# Mutating a nanobody against a DUF2513 domain-containing protein

Our target is a DUF2513 domain-containing protein from Methanosarcinaceae.

Target sequence: MNGEYIFDSRKWFLIELLSCLGKIRGITKLQKVVFLGQEELELPKLFQFDEYHYGPYSWDLSDILEDMIITGFVSEKIEYHDDGVIYTYSLANNALEEAGKIGVYIPEGKKHMLIKYSKLPMFAISEFVYQKFVHEGVTS

Starting nanobody: QVQLQESGGGLVQPGGSLRLSCAASGTISSNGARGWYRQAPGKERELVASILPFDIALYAESVEGRFTISRDNVKNTLYLQMNSLKPEDTAMYYCRDRVSRSWGQGTQVTVSS

Predicted complex (target, then binder):
């Protein structure tokens, strides 16, 4: 009954999330989308967010994403441009097939809004997250 | 302390329109995120429409194209124009100021022939 699979609900959440988003540009936007999912859409609070210079940040989320890249569940695409490097995250093919079997963490009606958040300009989603984080009980 | 009061609900036939208003008292941010939520009997409260910083509007899929959120920062009032109403839109509608985390008491919208 108690397998490592059951205790790693954060990995399965990320599989569900990336399945509905398709792909996402950068860890910073992923952090903000997950934060809004928990705080605006009342998804399960699987990740702890702490205060940093650029708003709330979850080290657990970053660590788990890195582990999923290393173990082949998440694809990290790197695009080199004259003015910088763009990282894009998506599910690897085998994980995408498994995502169709999991639908526990993100109700279908909330997927639409997560997609909308992921497409917001960075300045808008950043300000929205900042407003929400400041008023969620971060030390006054 | 922000206090929110919704108005404009009522009984309407399918295909009809209503405009909800949410008057705010107290200090409210002119660039703060605000939204409309609804709750039908036996269901969880769901987001209907958001107005985000810089007046970017987002809508739930079920209402996109039919509902319009807007605000008047002079009157401290949030609006929801609801067109082409369907029986599925029947719910108690609540406004929220996300910065202060305040909720209104709700206004009933009933769409029935």
């Amino acid at each position: 009954m108690n397998g490592e699979y059951i205790f790693d609900s954060r990995k399965w959440f990320l599989i569900e999330l990336l399945s509905c988003l398709g792909k996402i540009r950068g860890i910073t936007k992923l952090q903000k989308v997950v934060f809004l999912g928990q705080e605006e859409l009342e998804l399960p609070k699987l990740f702890q967010f702490d205060e940093y210079h650029y708003g709330p940040y979850s080290w657990d989320l970053s660590d788990i994403l890195e582990d999923m890249i290393i173990t082949g569940f998440v694809s990290e695409k790197i695009e080199y441009h004259d003015d910088g490097v763009i990282y894009t995250y998506s599910l690897a093919n085998n994980a995408l097939e498994e995502a169709g079997k999991i639908g526990v963490y993100i109700p279908e009606g909330k997927k639409h809004m997560l997609i909308k958040y992921s497409k917001l300009p960075m300045f808008a989603i950043s300000e929205f997250v900042y407003q929400k984080f400041v008023h969620e009980g971060v030390t006054s | 302390q922000v206090q929110l009061q919704e108005s404009g609900g009522g009984l309407v036939q399918p295909g009809g329109s209503l405009r909800l208003s949410c008057a705010a008292s107290g200090t409210i941010s002119s660039n703060g995120a605000r939204g409309w939520y609804r709750q039908a009997p036996g269901k969880e409260r769901e987001l209907v429409a958001s107005i985000l910083p810089f007046d970017i509007a987002l809508y739930a899929e079920s209402v996109e194209g039919r509902f319009t959120i807007s605000r008047d920062n002079v009157k401290n009032t949030l609006y929801l124009q609801m067109n082409s109403l369907k029986p599925e839109d029947t719910a108690m509608y609540y406004c929220r100021d996300r910065v202060s985390r305040s909720w209104g008491q709700g206004t009933q919208v009933t769409v029935s022939s």

Every structure and outcome here is a computed prediction, and none has been tested at the bench.

## Phenylalanine 54 to tryptophan

Let's begin in the nanobody's CDR2 loop, numbering residues sequentially along each chain. Phe54 rests against the target's helical residues Phe123, Ala124 and Glu127, and we change it to tryptophan. Our reference, the best design so far, is the starting sequence.

The prediction is that this mutation may make the nanobody a less potent binder. The variant has no reliable pose, so we cannot read off new contacts. Tryptophan is still aromatic, but its double ring may be too broad for this spot. We keep phenylalanine.

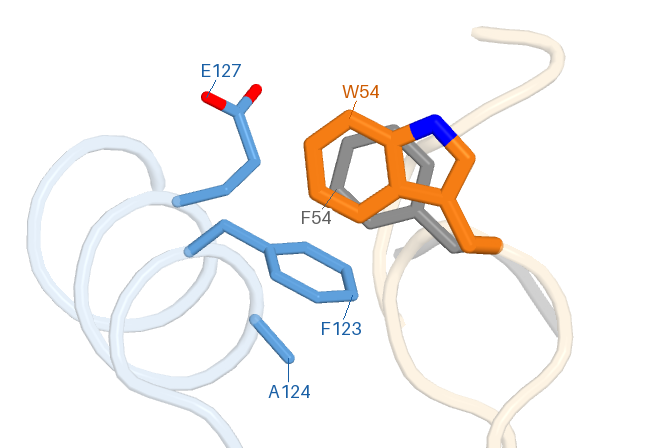
Phenylalanine 54 to tryptophan beside the target's Phe123, Ala124 and Glu127, with the old side chain gray, the new one orange and target residues blue. The close-ups each come from a single predicted structure, whose polar contacts are dashed; the discussion ignores those that don't recur across predictions.

## Tyrosine 59 to asparagine

Further along CDR2, Tyr59 makes a hydrogen bond through its backbone to the target's His112. Here it becomes asparagine.

The sequence containing this mutation is predicted to bind about as tightly as the reference. Asn59 only grazes the target's His112, Met113 and Lys116. The backbone hydrogen bond is gone, and so is one from the nanobody's Glu64 to His112. That suggests neither these bonds nor the tyrosine ring carries much weight. With nothing gained, the reference stands.

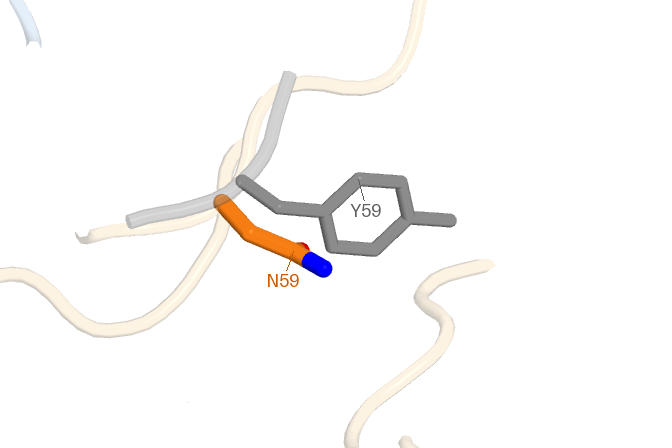
Tyrosine 59 to asparagine, with no target residue near enough to be drawn.

## Glycine 32 to tryptophan

Now to CDR1, where Gly32 just brushes the target's Gln131. We put in tryptophan, going from the smallest residue to the largest.

The computed call is much worse, and the complex can no longer be placed with confidence. In the reference, the neighbors Asn31 and Ala33 both hydrogen-bond to Gln131 through their backbones, so the loop runs close to the target. A large ring could disrupt that approach, or the loop may need a shape that glycine allows. Glycine stays.

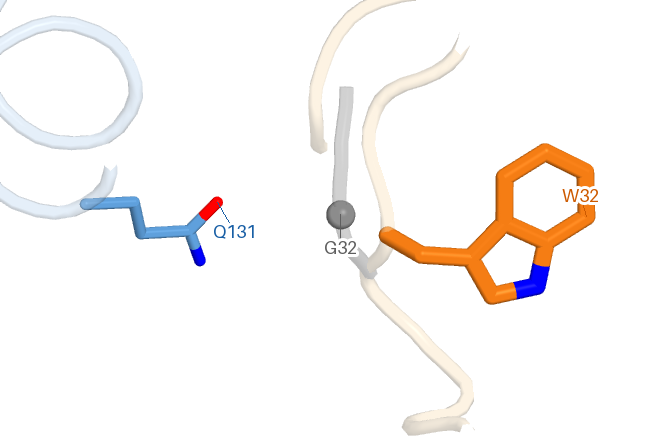
Glycine 32 to tryptophan, next to the target's Gln131.

## Leucine 58 to phenylalanine

Leu58, in CDR2, nestles among the target's Met113, Lys116, Tyr117 and Leu120. This variant has phenylalanine there.

What we model here is a swap between hydrophobic residues, and it appears to impair binding severely. No dependable pose emerges. The patch is largely greasy and should suit either residue chemically, so the likely problem is shape: a rigid, flat ring may not fit where branched leucine does. We stay with leucine.

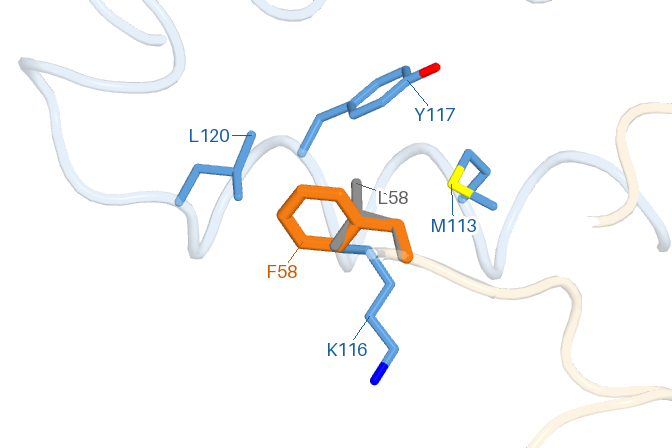
Leucine 58 to phenylalanine, laid onto the earlier design's pose among the target's Met113, Lys116, Tyr117 and Leu120.

## Leucine 52 to tyrosine

Also in CDR2, Leu52 lies against the target's Leu120 and Phe128. We replace it with tyrosine.

This mutation greatly weakens predicted binding, and leaves the nanobody without a well-defined position on the target. Tyrosine is longer than leucine and ends in a polar hydroxyl, which plausibly makes it an awkward fit between these hydrophobic residues. The reference is unchanged.

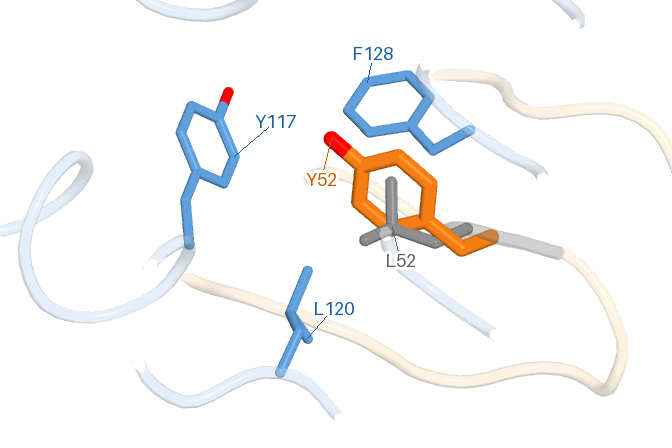
Leucine 52 to tyrosine, overlaid on the earlier design's pose with the target's Tyr117, Leu120 and Phe128.

## Leucine 52 to valine

Take the same Leu52, with the same target partners, Leu120 and Phe128, and make it valine.

By prediction, this may render the nanobody more potent than the reference. Val52 keeps both partners, and the nanobody's Ile56 now settles against the target's loop residues Leu120 and Pro121. A reasonable inference is that a shorter hydrophobic side chain lets CDR2 sit more snugly. We carry valine forward, and this variant becomes the reference.

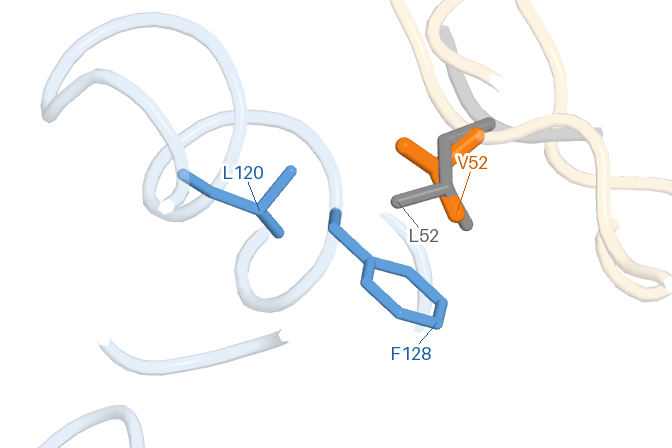
Leucine 52 to valine, with the target's Leu120 and Phe128.

## Phenylalanine 54 to histidine

We return to Phe54, still lying on the target's Phe123, Ala124 and Glu127, and substitute histidine.

The sequence with histidine is expected to bind far more loosely, and it yields no trustworthy pose. Histidine offers a flat ring, but a smaller and more polar one, probably a poor partner for the nonpolar Phe123 and Ala124. The reference holds.

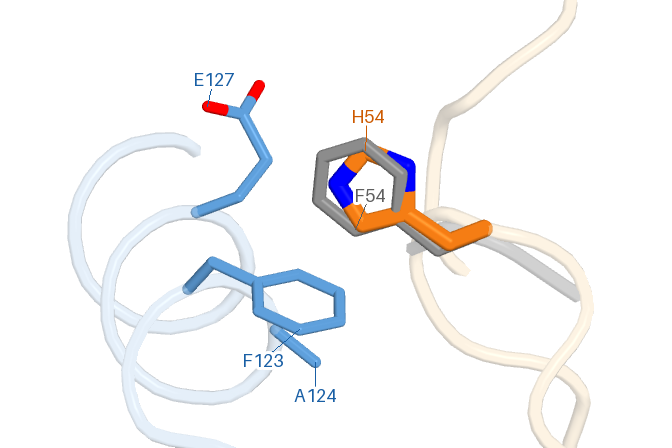
Phenylalanine 54 to histidine, placed on the earlier design's pose beside the target's Phe123, Ala124 and Glu127.

## Phenylalanine 54 to leucine

Next, Phe54 becomes leucine, which presents an aliphatic side chain to that same stretch of target helix.

The predicted verdict is far worse, with the binding position again uncertain. So being hydrophobic does not seem to be enough. The flat face of the ring, and the area it covers, may matter too. We retain phenylalanine.

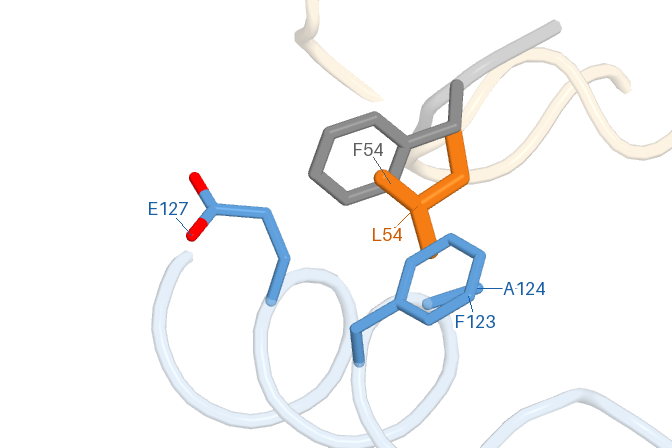
Phenylalanine 54 to leucine, superimposed on the earlier design's pose with the target's Phe123, Ala124 and Glu127.

## Alanine 33 to lysine

In CDR1, Ala33 touches the target's Phe128 while its backbone hydrogen-bonds to Gln131. We mutate it to lysine.

We are modeling a long, charged side chain in place of a methyl group, and it appears to damage binding badly. There is no convincing pose to inspect. Alanine probably allows a close approach to Phe128, where lysine would need both room and a way to keep its charge in water. Alanine remains.

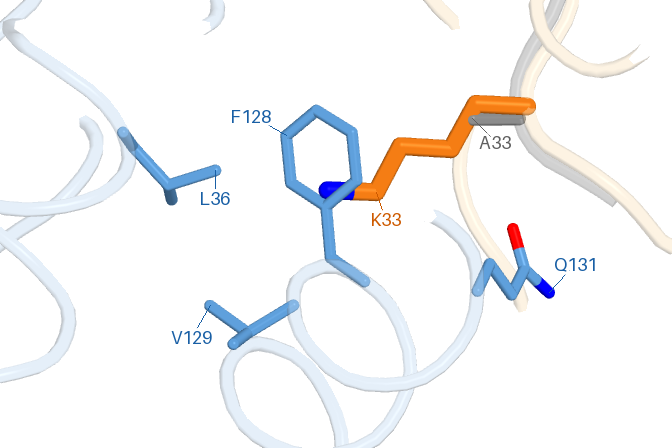
Alanine 33 to lysine, laid onto the earlier design's pose near the target's Leu36, Phe128, Val129 and Gln131.

## Phenylalanine 54 to aspartate

This variant puts aspartate where Phe54 meets the target's Phe123, Ala124 and Glu127.

The mutation sharply weakens binding in the prediction, and no pose is well supported. Aspartate gives up the ring and would bring a negative charge near Glu127. Repulsion may contribute, but neutral replacements also fare poorly, so losing the ring could be reason enough. We keep the reference.

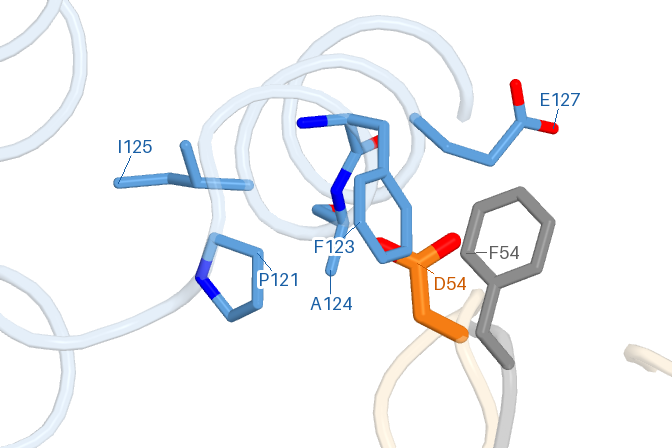
Phenylalanine 54 to aspartate, overlaid on the earlier design's pose with the target's Pro121, Phe123, Ala124, Ile125 and Glu127.

## Valine 52 to methionine

Position 52 now holds valine, in contact with the target's Leu120 and Phe128. We change it to methionine.

The model suggests this may make the nanobody much less potent, and it cannot settle on a pose. Consider the series: valine is favored over leucine, while methionine and tyrosine, which both reach further, do very poorly. The site seems to prefer a short, compact hydrophobic group. Valine stays.

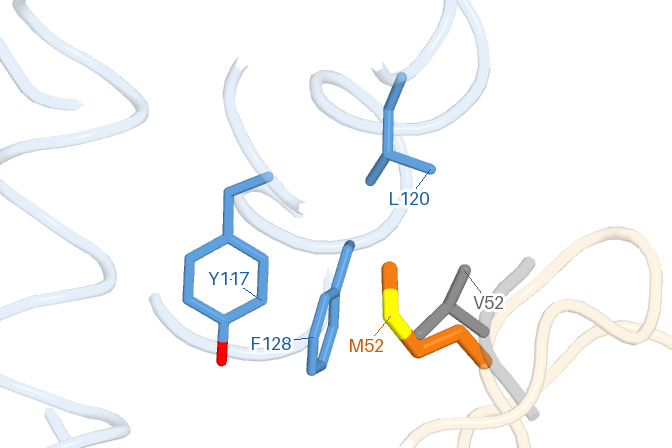
Valine 52 to methionine, with the target's Tyr117, Leu120 and Phe128.

## Arginine 101 to glycine

Let's move to CDR3. In the starting design, Arg101 engages the target's His135 and forms a salt bridge with Glu136, but in the current reference it only skims Glu136. We replace it with glycine.

The sequence containing glycine is predicted to bind more tightly. Yet Gly101 makes no consistent contact with the target, and the nanobody's Val52 loses touch with Leu120. The contacts don't explain the gain, though a more flexible loop is one possibility. This variant, with Val52 and Gly101, is our new reference.

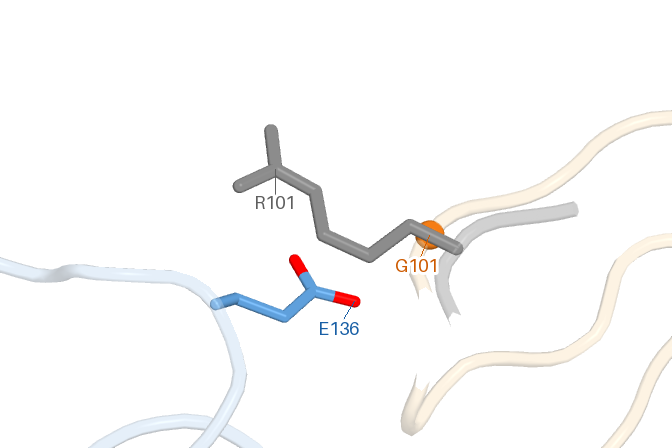
Arginine 101 to glycine, near the target's Glu136.

## Valine 99 to threonine

Nearby in CDR3, Val99 leans on the target's Gln131 and His135. Threonine keeps nearly the same shape, exchanging a methyl for a hydroxyl.

The computed call here is worse. Thr99 makes only glancing contact with both residues. Although Gln131 and His135 are polar, valine presumably uses their nonpolar surfaces, and a hydroxyl does not appear to make up for that. We keep valine.

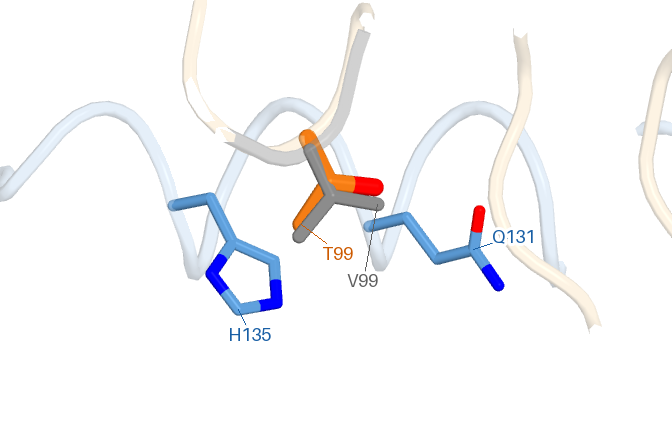
Valine 99 to threonine, beside the target's Gln131 and His135.

## Arginine 98 to threonine

Arg98, also in CDR3, lies against the target's Glu40 and forms a salt bridge with it. We mutate it to threonine.

What is modeled is a short, neutral replacement, and it appears to impair binding heavily. The pose becomes unreliable. Threonine has neither the reach nor the charge to pair with Glu40, so losing the salt bridge is the likely cause. The reference stands.

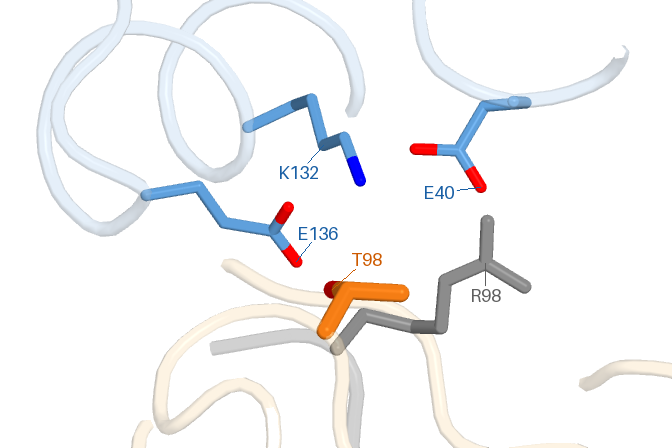
Arginine 98 to threonine, placed on the earlier design's pose with the target's Glu40, Lys132 and Glu136.

## Alanine 33 to histidine

Back at Ala33, with its side chain on the target's Phe128 and its backbone bonded to Gln131, we try histidine.

This mutation greatly weakens modeled binding and gives no credible pose. Histidine and lysine differ in shape and usual charge, but both are much larger and more polar than alanine. That points to a cramped, nonpolar site. We stay with alanine.

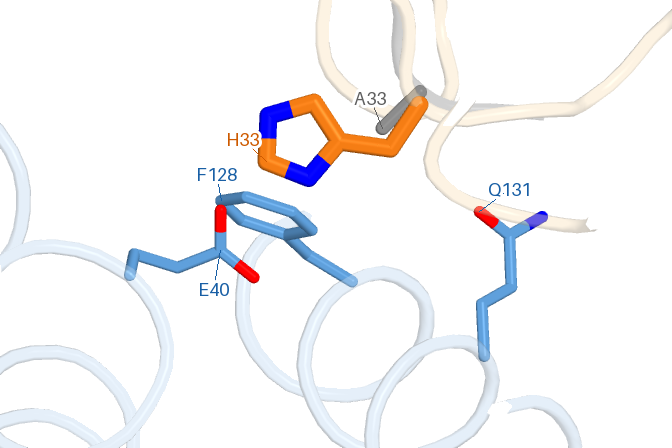
Alanine 33 to histidine, superimposed on the earlier design's pose near the target's Glu40, Phe128 and Gln131.

## Phenylalanine 54 to methionine

Now methionine takes the place of Phe54 against the target's Phe123, Ala124 and Glu127.

The prediction is that this may leave the nanobody far less potent, with no firm placement on the target. Like leucine, methionine is hydrophobic but has no ring. Tryptophan, the least damaging replacement, does offer a broad aromatic face, which fits the idea that this site prefers a nonpolar ring of phenylalanine's size. The reference is unchanged.

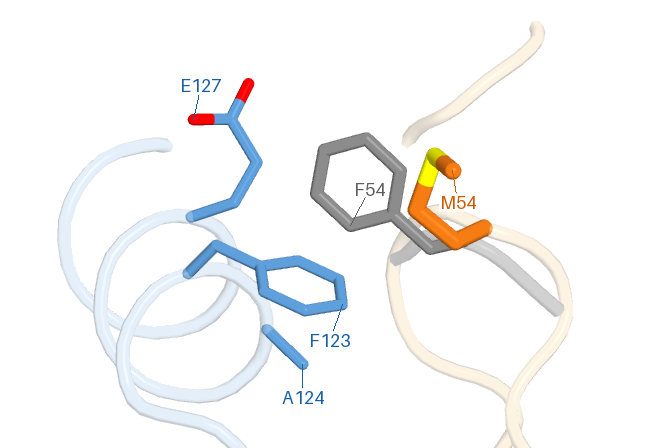
Phenylalanine 54 to methionine, with the target's Phe123, Ala124 and Glu127.

## Arginine 98 to lysine

We come back to Arg98 and its salt bridge with the target's Glu40, and this time substitute lysine.

The sequence containing lysine is expected to bind more tightly. Lys98 preserves the salt bridge and also rests on the target's Phe128. The nanobody's Tyr37 gains a hydrogen bond to Glu40, and the backbone of its Ser100 gains one to His135, although Val99 no longer presses on His135. Lysine's slimmer tip may supply the charge that threonine lacks while leaving Tyr37 room to reach Glu40. We carry this mutation forward.

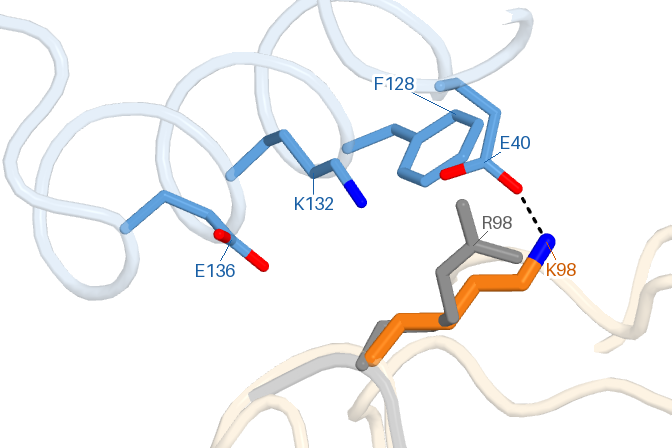
Arginine 98 to lysine, with the target's Glu40, Phe128, Lys132 and Glu136.

## The resulting design

Our best design overall combines leucine 52 to valine, arginine 101 to glycine and arginine 98 to lysine. It is predicted to bind far better than the starting nanobody, and its interface is modeled with confidence.

Final nanobody: QVQLQESGGGLVQPGGSLRLSCAASGTISSNGARGWYRQAPGKERELVASIVPFDIALYAESVEGRFTISRDNVKNTLYLQMNSLKPEDTAMYYCRDKVSGSWGQGTQVTVSS

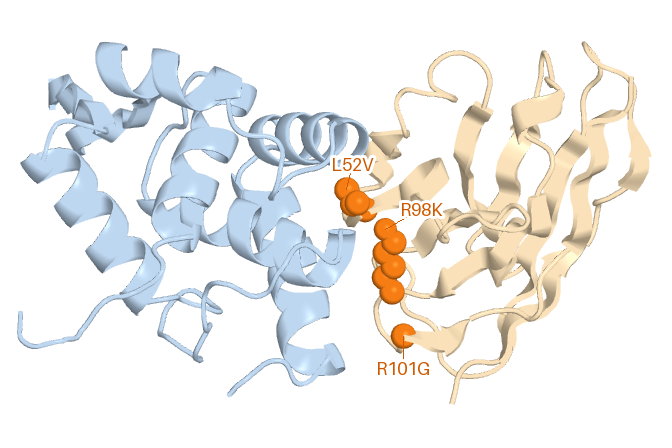
The whole final complex, with the target pale blue, the nanobody pale orange and the side chains that differ from the start as orange spheres.

## What this target asks of a binder

The predictions favor closely fitted hydrophobic side chains on this mostly helical surface. Around the target's Phe128, they favor small ones: alanine at nanobody position 33 and valine at 52, with glycine kept at 32. They favor phenylalanine at 54, on the target's Phe123, Ala124 and Glu127, and leucine at 58, on Met113, Tyr117 and Leu120.

In CDR3, they favor a long, positive side chain at 98 to pair with the target's Glu40, lysine more than arginine, and nonpolar valine at 99 against Gln131. Position 101 does better as glycine than as arginine, and 59 tolerates asparagine.

What the predictions advise against is extra bulk or reach at 32, 33, 52 and 58, any of the tested replacements at 54, a short neutral residue at 98, and a hydroxyl at 99.